User: How does this antibody Fv sit on its target, a YcfA family protein?

Target: MSPCLTPIAGKELVRLLQEEGFQVVRVRGSHVRLKHPDGRATTVPVHAGELLRPGTLLGILRDVGWSKEEYERKRLGPR

Starting design: VH: QVQLVQSGAEVKKPGSSVKVSCKASGGTFSFIIISWVRQAPGQGLEYLGYIDMDEGYANYNEKFKGRVTITADKSTSTAYMELSSLRSEDTAVYYCARFTLLPGRNGNYFNVWGQGTMVTVSS VL: DVVMTQSPLSLPVTLGQPASISCRSSQSDLYGFLILNLNWFQQRPGQSPRRLIYKASNRASGVPDRFSGSGSGTDFTLKISRVEAEDVGVYYCMQSNLLLLTFGQGTKLEIK

Modelled complex:
Amino acid sequence: MSPCLTPIAGKELVRLLQEEGFQVVRVRGSHVRLKHPDGRATTVPVHAGELLRPGTLLGILRDVGWSKEEYERKRLGPR
Amino acid sequence: QVQLVQSGAEVKKPGSSVKVSCKASGGTFSFIIISWVRQAPGQGLEYLGYIDMDEGYANYNEKFKGRVTITADKSTSTAYMELSSLRSEDTAVYYCARFTLLPGRNGNYFNVWGQGTMVTVSS
Amino acid sequence: DVVMTQSPLSLPVTLGQPASISCRSSQSDLYGFLILNLNWFQQRPGQSPRRLIYKASNRASGVPDRFSGSGSGTDFTLKISRVEAEDVGVYYCMQSNLLLLTFGQGTKLEIK
């Protein structure tokens, strides 16, 4: 059973990651590299007006150690 | 408590090069970005570039096209900034600094500047 | 290139009175992360700069609560509610655009 993830734009995911303490350390073309002081790292493709493909999103969530539940909570923002 | 300790002051002639070191100490580092900033006498702050010390990736302010090289030795936790083809307008205090984005509720992990290195370029 | 413009560049203030410094960016956020990197630095005479405010409005550790930051988009403000003698120095805004830091020109705060 595949998890059902709400789609998100790369730009918005970069913002969520920055709010969680990730720092942008490199930008090459459309690819934004982020690192956290605890050693986690990922790369997010950012294209104007485009949502991340599901496989790409899942890979990023794995890189940063977010469960589906954590992703959905962070995506909705603080309550 | 993280400290950044820089090499001592230097006097250089026009056309030569200078290499300033910046040693990070006083903590365990899983990830370090070291930035380089300078300040000419009586003037504001000017950014030179940065290095990701883990990967050795550096990037530079376009203004310094090909004159600045930033490197690191991860084994000694030391970053280096080399400026070549020196001119009198390169006379400045050169700082290394660490600017870390903060986790949501915590303050900066590091908001630290080195003590500065005066580089004087004169004939 | 992003240009950060501070106003005023010279700020004489009577001790105990408020002070306000503005900072304007020449460009809006490109990748949705520039506002999160708006900082204010203080440089006291003869010292290295220190960060006062990060993410536009958050005080750094050890910074007195008389310092506050605000703003959004391209316009940002640093306020000191009651200026003290130790506040003399130069204040810089700084932001990152695609990993390149840009400083404002600096605002020299003096007690008149």

Model: The structures and binding effects here are all computed, and would take experiments to confirm. H: and L: mark the heavy and light chains, each numbered sequentially; unprefixed residues belong to the target.

The Fv lies across the target's strands. In CDR-H2, H:Asp52 and H:Glu55 form salt bridges with Lys35, while H:Phe31 in CDR-H1 reaches the Pro37 loop. CDR-L3 covers Val24, Val25 and Val27, and CDR-L1 meets the helix at Val14 and Gln18.

User: L:Leu99 in CDR-L3 rests against Val24 and Val25. Is binding preserved in the L:Leu99Met variant?

Model: Yes, predicted binding is essentially preserved, and the start remains our baseline. Methionine only grazes those valines and Gln23, suggesting that a snug fit here is not essential.

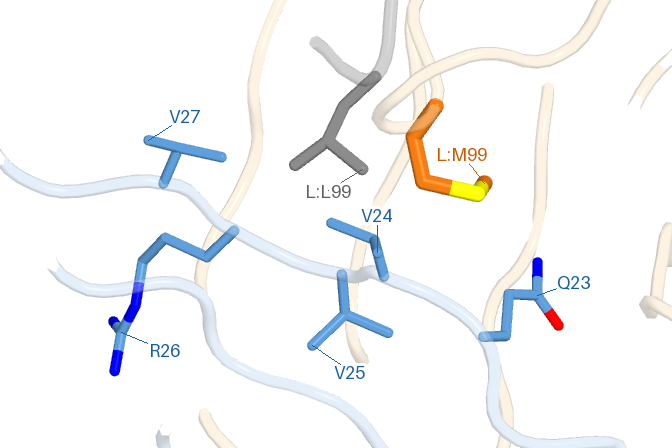
L:Leu99Met beside target Gln23 to Val27, with the old side chain gray, the new one orange and target residues blue. Throughout, dashed lines are the polar contacts of just the one model drawn; the text counts only contacts that most of the models share.

User: H:Phe31 lies against Gln23, Lys35, His36 and Pro37. How does H:Phe31Met affect the thermodynamic favourability of binding?

Model: It is predicted to be about the same, so phenylalanine stays. Methionine covers the same residues, apparently substituting for the ring. Elsewhere, losses including the H:Asp52 salt bridge may be offset by gains such as a hydrogen bond from H:Tyr57 to the Val27 backbone.

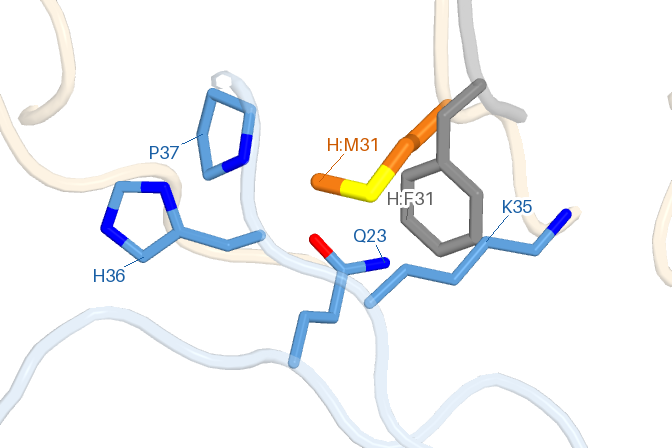
H:Phe31Met with target Gln23, Lys35, His36 and Pro37.

User: L:Ser96Asn and L:Asn97Leu change CDR-L3 residues with no lasting target contact. Does the binder become less sticky?

Model: No, it is modelled as about equally sticky, and the baseline stands. Neither new residue engages the target, although H:Pro103 now meets Pro37.

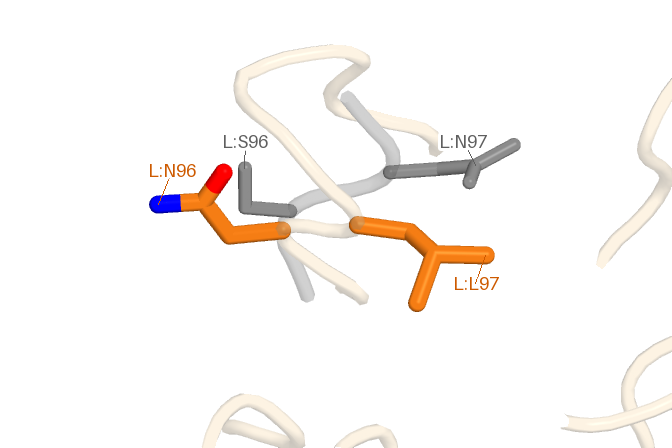
L:Ser96Asn and L:Asn97Leu, with no target residue close enough to draw.

User: H:Leu101 in CDR-H3 brushes Gln18, Gly21, Phe22 and Gln23. Does binding survive H:Leu101Tyr?

Model: Yes, essentially intact in the prediction, so the baseline is unchanged. Tyrosine also just skims the surface, and its larger ring seems to add little.

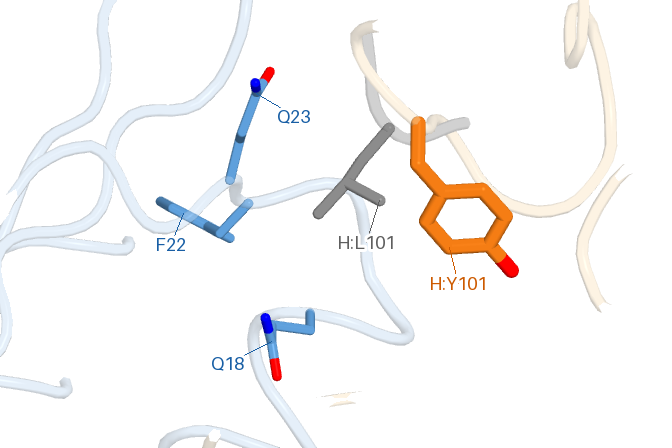
H:Leu101Tyr near target Gln18, Phe22 and Gln23.

User: H:Glu55 forms salt bridges with Arg33 and Lys35, while L:Gly32 in CDR-L1 grazes Lys11 and Arg15. What do H:Glu55Ala and L:Gly32Asn do to favourability?

Model: Computed favourability goes down, and both are discarded. No reliable pose emerges. Removing a carboxylate from a basic patch is a plausible cause, but replacing a flexible glycine could also matter.

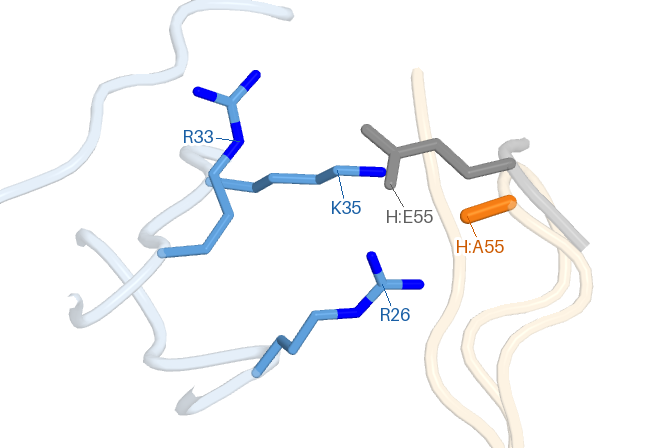
H:Glu55Ala with target Arg26, Arg33 and Lys35.

User: H:Asp52 pairs with Lys35, and L:Asp29 in CDR-L1 just reaches Lys11. With H:Asp52Gln and L:Asp29Glu, is the binder less sticky?

Model: Yes, far less sticky by prediction, so neither is kept. Its placement is uncertain. Neutral glutamine cannot form the salt bridge, which may matter more than lengthening the light-chain acid, though the effects are not separated.

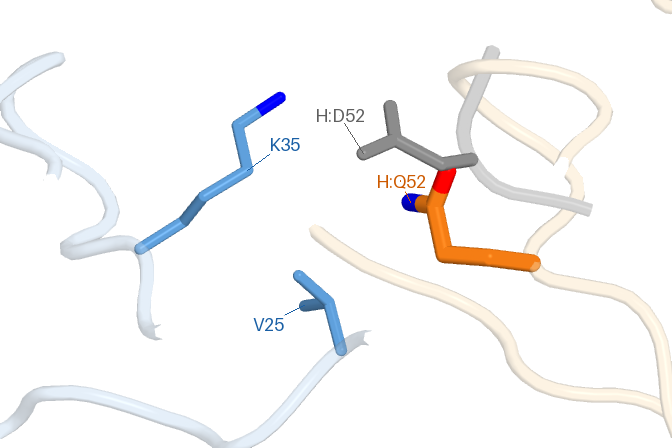
H:Asp52Gln with target Val25 and Lys35.

User: H:Tyr57 in CDR-H2 leans on Arg26, and the backbone of H:Phe99 in CDR-H3 hydrogen-bonds to Gln23. Is binding preserved with H:Tyr57Gln and H:Phe99Arg?

Model: No, predicted binding is reduced, and the pair is dropped. There is no dependable pose to inspect. Losing the ring against Arg26 could hurt, as could bringing positive charge toward a basic surface.

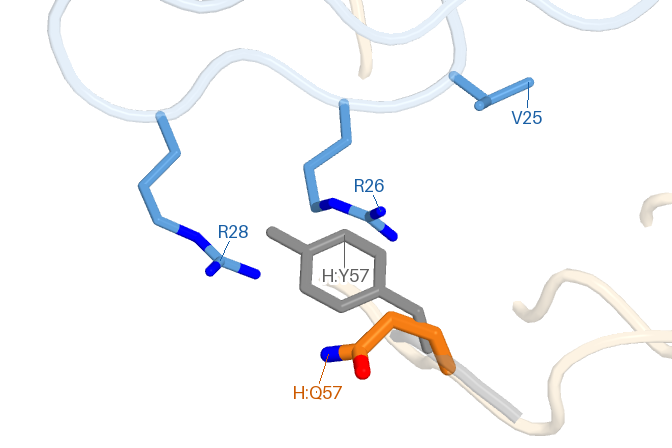
H:Tyr57Gln with target Val25, Arg26 and Arg28.

User: H:Tyr109 in CDR-H3 has no persistent contact, while L:Leu99 sits on Val24 and Val25. How is favourability affected by H:Tyr109Gly and L:Leu99Phe?

Model: It is essentially unaffected in the model, and the baseline holds. The pose shifts, with the new phenylalanine still against Val25. That position seems to accept several hydrophobic side chains.

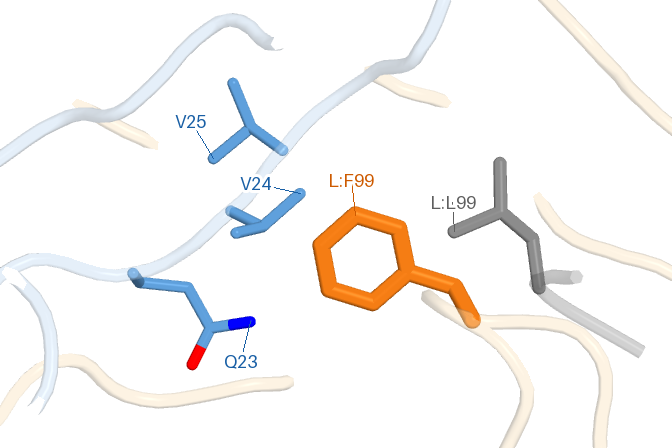
L:Leu99Phe with target Gln23, Val24 and Val25.

User: In CDR-L1, L:Tyr31 contacts Val46, and L:Leu36 skims Arg15, Gln18 and Glu19. Do L:Tyr31Gly and L:Leu36Ala make the binder less sticky?

Model: No, its expected stickiness is similar, and neither is adopted. Both smaller residues lose touch with the target, but a new hydrogen bond between the L:Gly32 backbone and Lys11 may compensate.

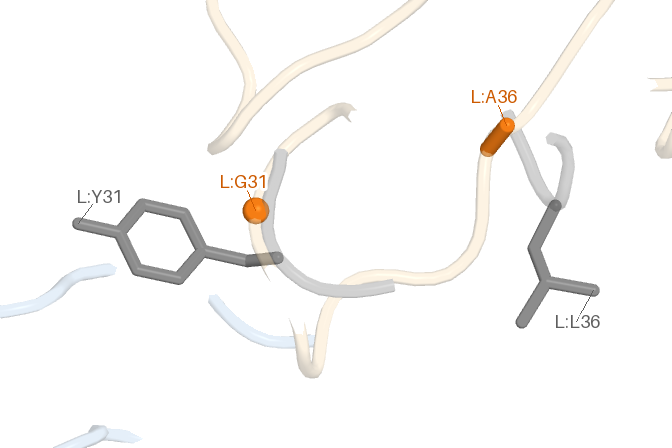
L:Tyr31Gly and L:Leu36Ala, with no target residue within drawing range.

User: H:Phe99 bonds to Gln23 through its backbone, and L:Asn97 has no stable contact. Is binding preserved with H:Phe99Leu and L:Asn97Leu?

Model: Preserved and improved, the prediction says, making this the new baseline. Neither leucine holds the target directly. The pose shifts: H:Pro103 meets Pro37, and L:Phe33 gains Val27 and a backbone hydrogen bond to Gln18, while H:Tyr50 loses its bond to the Val25 backbone. The benefit looks indirect, perhaps through loop reshaping, and cannot be assigned to either mutation alone.

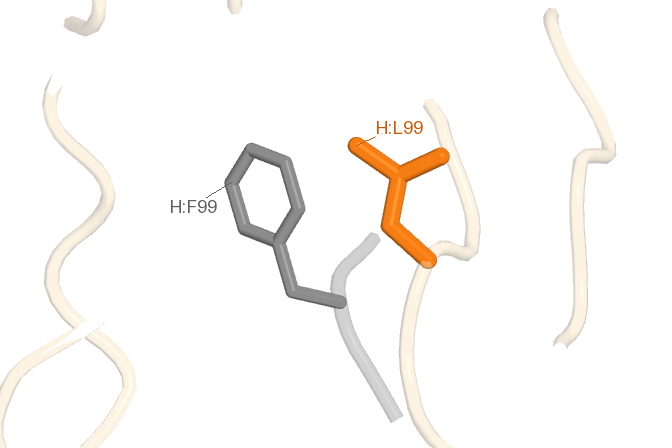
H:Phe99Leu, with no target residue near enough to show.

User: In CDR-H3, H:Thr100 and H:Leu101 now press against Gln23, the latter also bonding through its backbone. How do H:Thr100Asp and H:Leu101Thr affect favourability?

Model: Predicted favourability goes up, and both join the baseline. H:Asp100 keeps the packing and hydrogen-bonds to Gln23, H:Thr101 only brushes it, and H:Leu102 settles against Gln23 and Pro37. A carboxylate is a good acceptor for a glutamine amide, which may explain the gain, though the threonine could contribute.

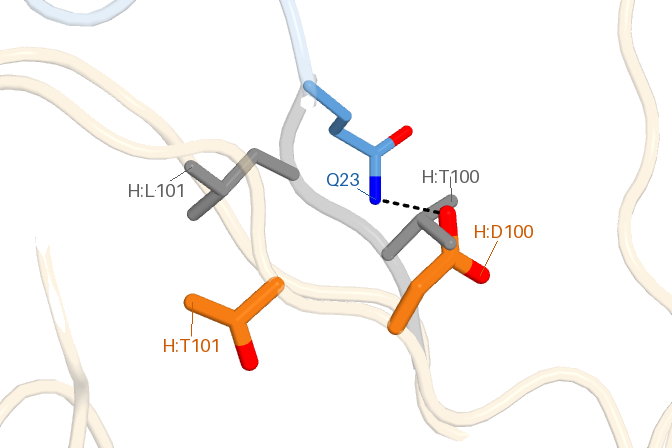
H:Thr100Asp and H:Leu101Thr beside target Gln23.

User: H:Ile32 in CDR-H1 lacks a lasting contact, whereas H:Pro103 now nestles against Gln18, Gly21, Phe22 and Gln23. Is the binder less sticky with H:Ile32Tyr and H:Pro103Glu?

Model: Yes, it is computed to be less sticky, so the baseline stays. Neither replacement engages the target, and H:Asp100 trades its side-chain bond to Gln23 for a backbone one. Proline's compact, rigid ring may provide a fit that flexible, charged glutamate cannot.

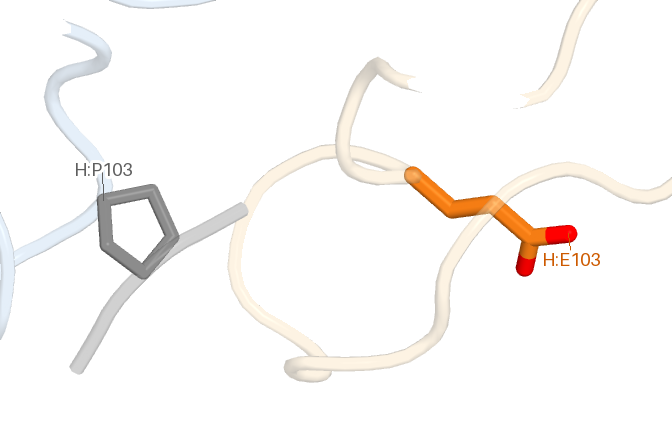
H:Pro103Glu, with no target residue close enough to appear.

User: H:Phe29 in CDR-H1 grazes Pro37. L:Ile35 in CDR-L1 lies on Gln18 and Glu19, its backbone bonding to Gln18. Is binding preserved with H:Phe29Val and L:Ile35Ser?

Model: No, modelled binding is greatly reduced, and both are rejected. Neither position keeps its contact, L:Phe33 leaves Val27, and H:Arg105 loses a backbone bond to Glu19. Shrinking these hydrophobic residues may remove both helix packing and internal loop support.

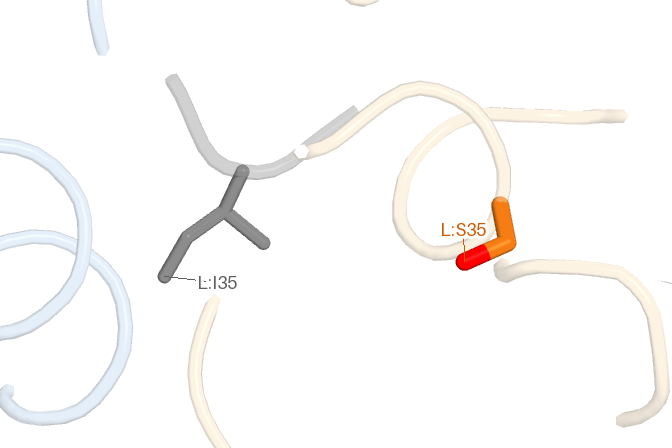
L:Ile35Ser, with no target residue in drawing range.

User: H:Thr28 in CDR-H1 makes no regular contact. How does H:Thr28Ile affect favourability?

Model: It is predicted to be virtually unaffected, so threonine stays. Isoleucine finds no partner either, as fits a position outside the interface.

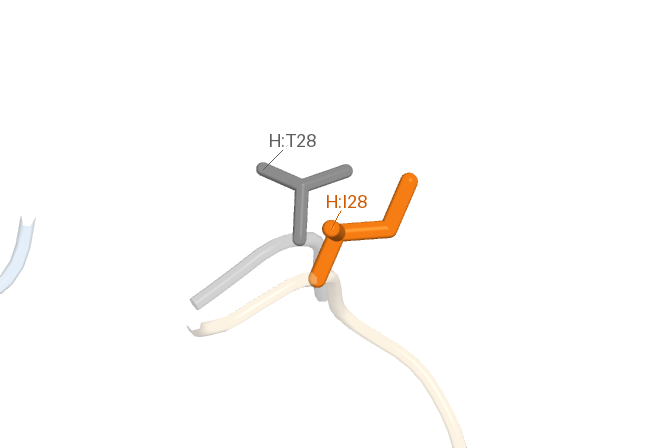
H:Thr28Ile, with no target residue near enough to draw.

User: H:Ile32 has no steady partner on the target. Does H:Ile32Tyr alone make the binder less sticky?

Model: No, about equally sticky in the model, and it is not retained. Tyrosine stays off the target, though H:Pro103 loses touch with Gly21. This points to H:Pro103Glu as the likely liability in the earlier paired round.

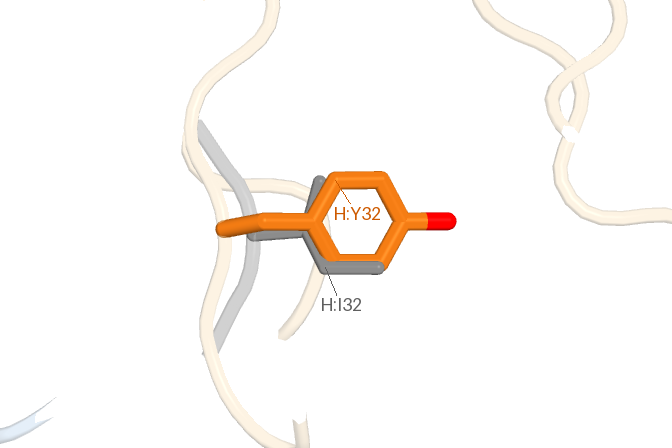
H:Ile32Tyr, with no target residue close enough to show.

User: H:Phe31 covers Val25, Lys35, His36 and Pro37. L:Phe33 in CDR-L1 sits among Lys11, Val14, Val27 and Val32, its backbone bonding to Gln18. Does binding survive H:Phe31Pro and L:Phe33Ser?

Model: No, predicted binding falls sharply, and both phenylalanines stay. The variant has no trustworthy pose. Serine is probably too small and polar for the valine patch, and proline may distort CDR-H1; either could dominate.

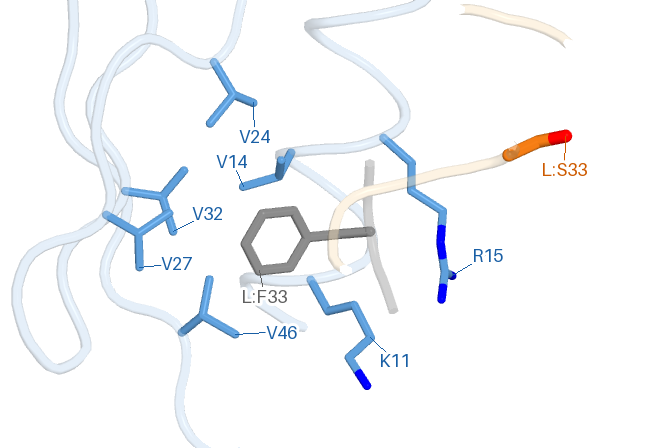
L:Phe33Ser laid onto the earlier pose, with target residues including Lys11, Val14, Val27 and Val32.

User: In CDR-H3, H:Gly104 lightly touches Gln18 and Glu19, and H:Asn106 has no stable contact. What happens to favourability with H:Gly104Asn and H:Asn106Asp?

Model: It goes down in the prediction, so neither is kept. H:Asn104 merely brushes His36, and H:Asp106 finds no partner. H:Asp100 loses its Gln23 bond, H:Leu102 leaves Pro37, and H:Pro103 leaves Gln18. The loop may need glycine's backbone freedom, although the added charge could also disturb it.

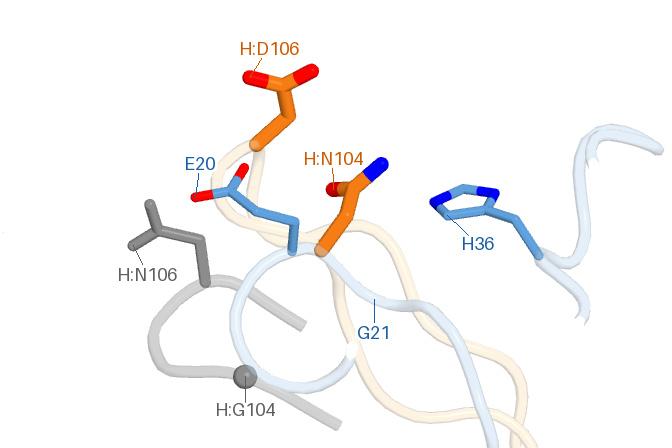
H:Gly104Asn and H:Asn106Asp with target Glu20, Gly21 and His36.

User: L:Leu98 in CDR-L3 rests on Val24 and Val27. With L:Leu98Asp, does the binder become less sticky?

Model: No, it is predicted to become stickier, and this becomes the baseline. Aspartate has no lasting contact, but L:Phe33 now reaches Val24, H:Tyr50 regains its bond to Val25, and H:Gly104 bonds backbone to backbone with Gln18. Some contacts go, including the backbone bonds from L:Ile35 and H:Arg105. Removing leucine may let neighbouring loops settle, but the contacts do not explain why aspartate in particular suits.

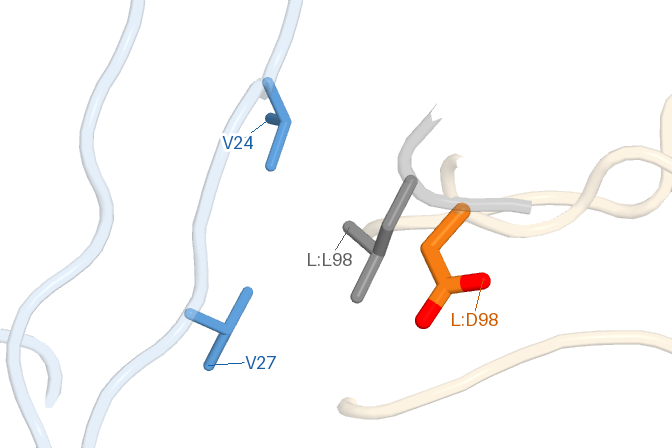
L:Leu98Asp with target Val24 and Val27.

User: Which design is best overall?

Model: The one carrying H:Phe99Leu, H:Thr100Asp, H:Leu101Thr, L:Asn97Leu and L:Leu98Asp. It is predicted to bind far better than the start, with moderate confidence in its interface.

Final design: VH: QVQLVQSGAEVKKPGSSVKVSCKASGGTFSFIIISWVRQAPGQGLEYLGYIDMDEGYANYNEKFKGRVTITADKSTSTAYMELSSLRSEDTAVYYCARLDTLPGRNGNYFNVWGQGTMVTVSS VL: DVVMTQSPLSLPVTLGQPASISCRSSQSDLYGFLILNLNWFQQRPGQSPRRLIYKASNRASGVPDRFSGSGSGTDFTLKISRVEAEDVGVYYCMQSLDLLLTFGQGTKLEIK

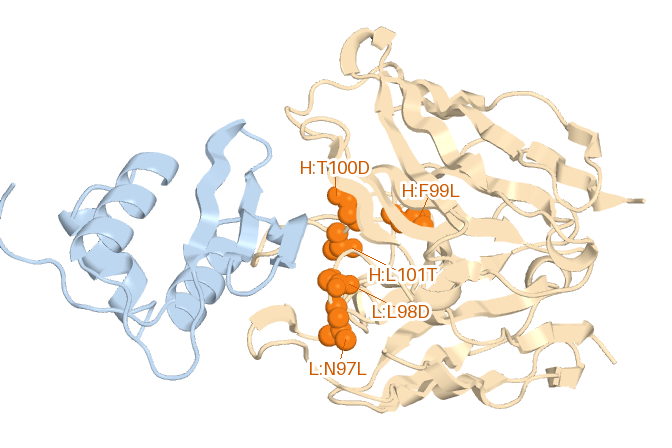
The final complex, with the target pale blue, the binder pale orange and side chains that differ from the start as orange spheres.

User: What does this target want from a binder?

Model: The predictions favor acids facing its basic strands: H:Asp52, H:Asp54 and H:Glu55 surround Lys35, with H:Glu55 also reaching Arg26 and Arg33. They favor sizeable hydrophobic side chains at L:33 among the valines, at H:31 beside Lys35 and His36, and at L:99 on Val25. Methionine is tolerated at the last two. In CDR-H3, they favor a hydrogen-bond acceptor at H:100 for Gln23, with H:Pro103 and H:Gly104 fitting closely around Gln18.

They argue against neutralising the CDR-H2 acids, putting serine at L:33 or L:35, or replacing the proline and glycine, though these warnings come from paired mutations. Residues with no direct contact also deserve attention, since some predicted gains appear to come from how the neighbouring loops sit.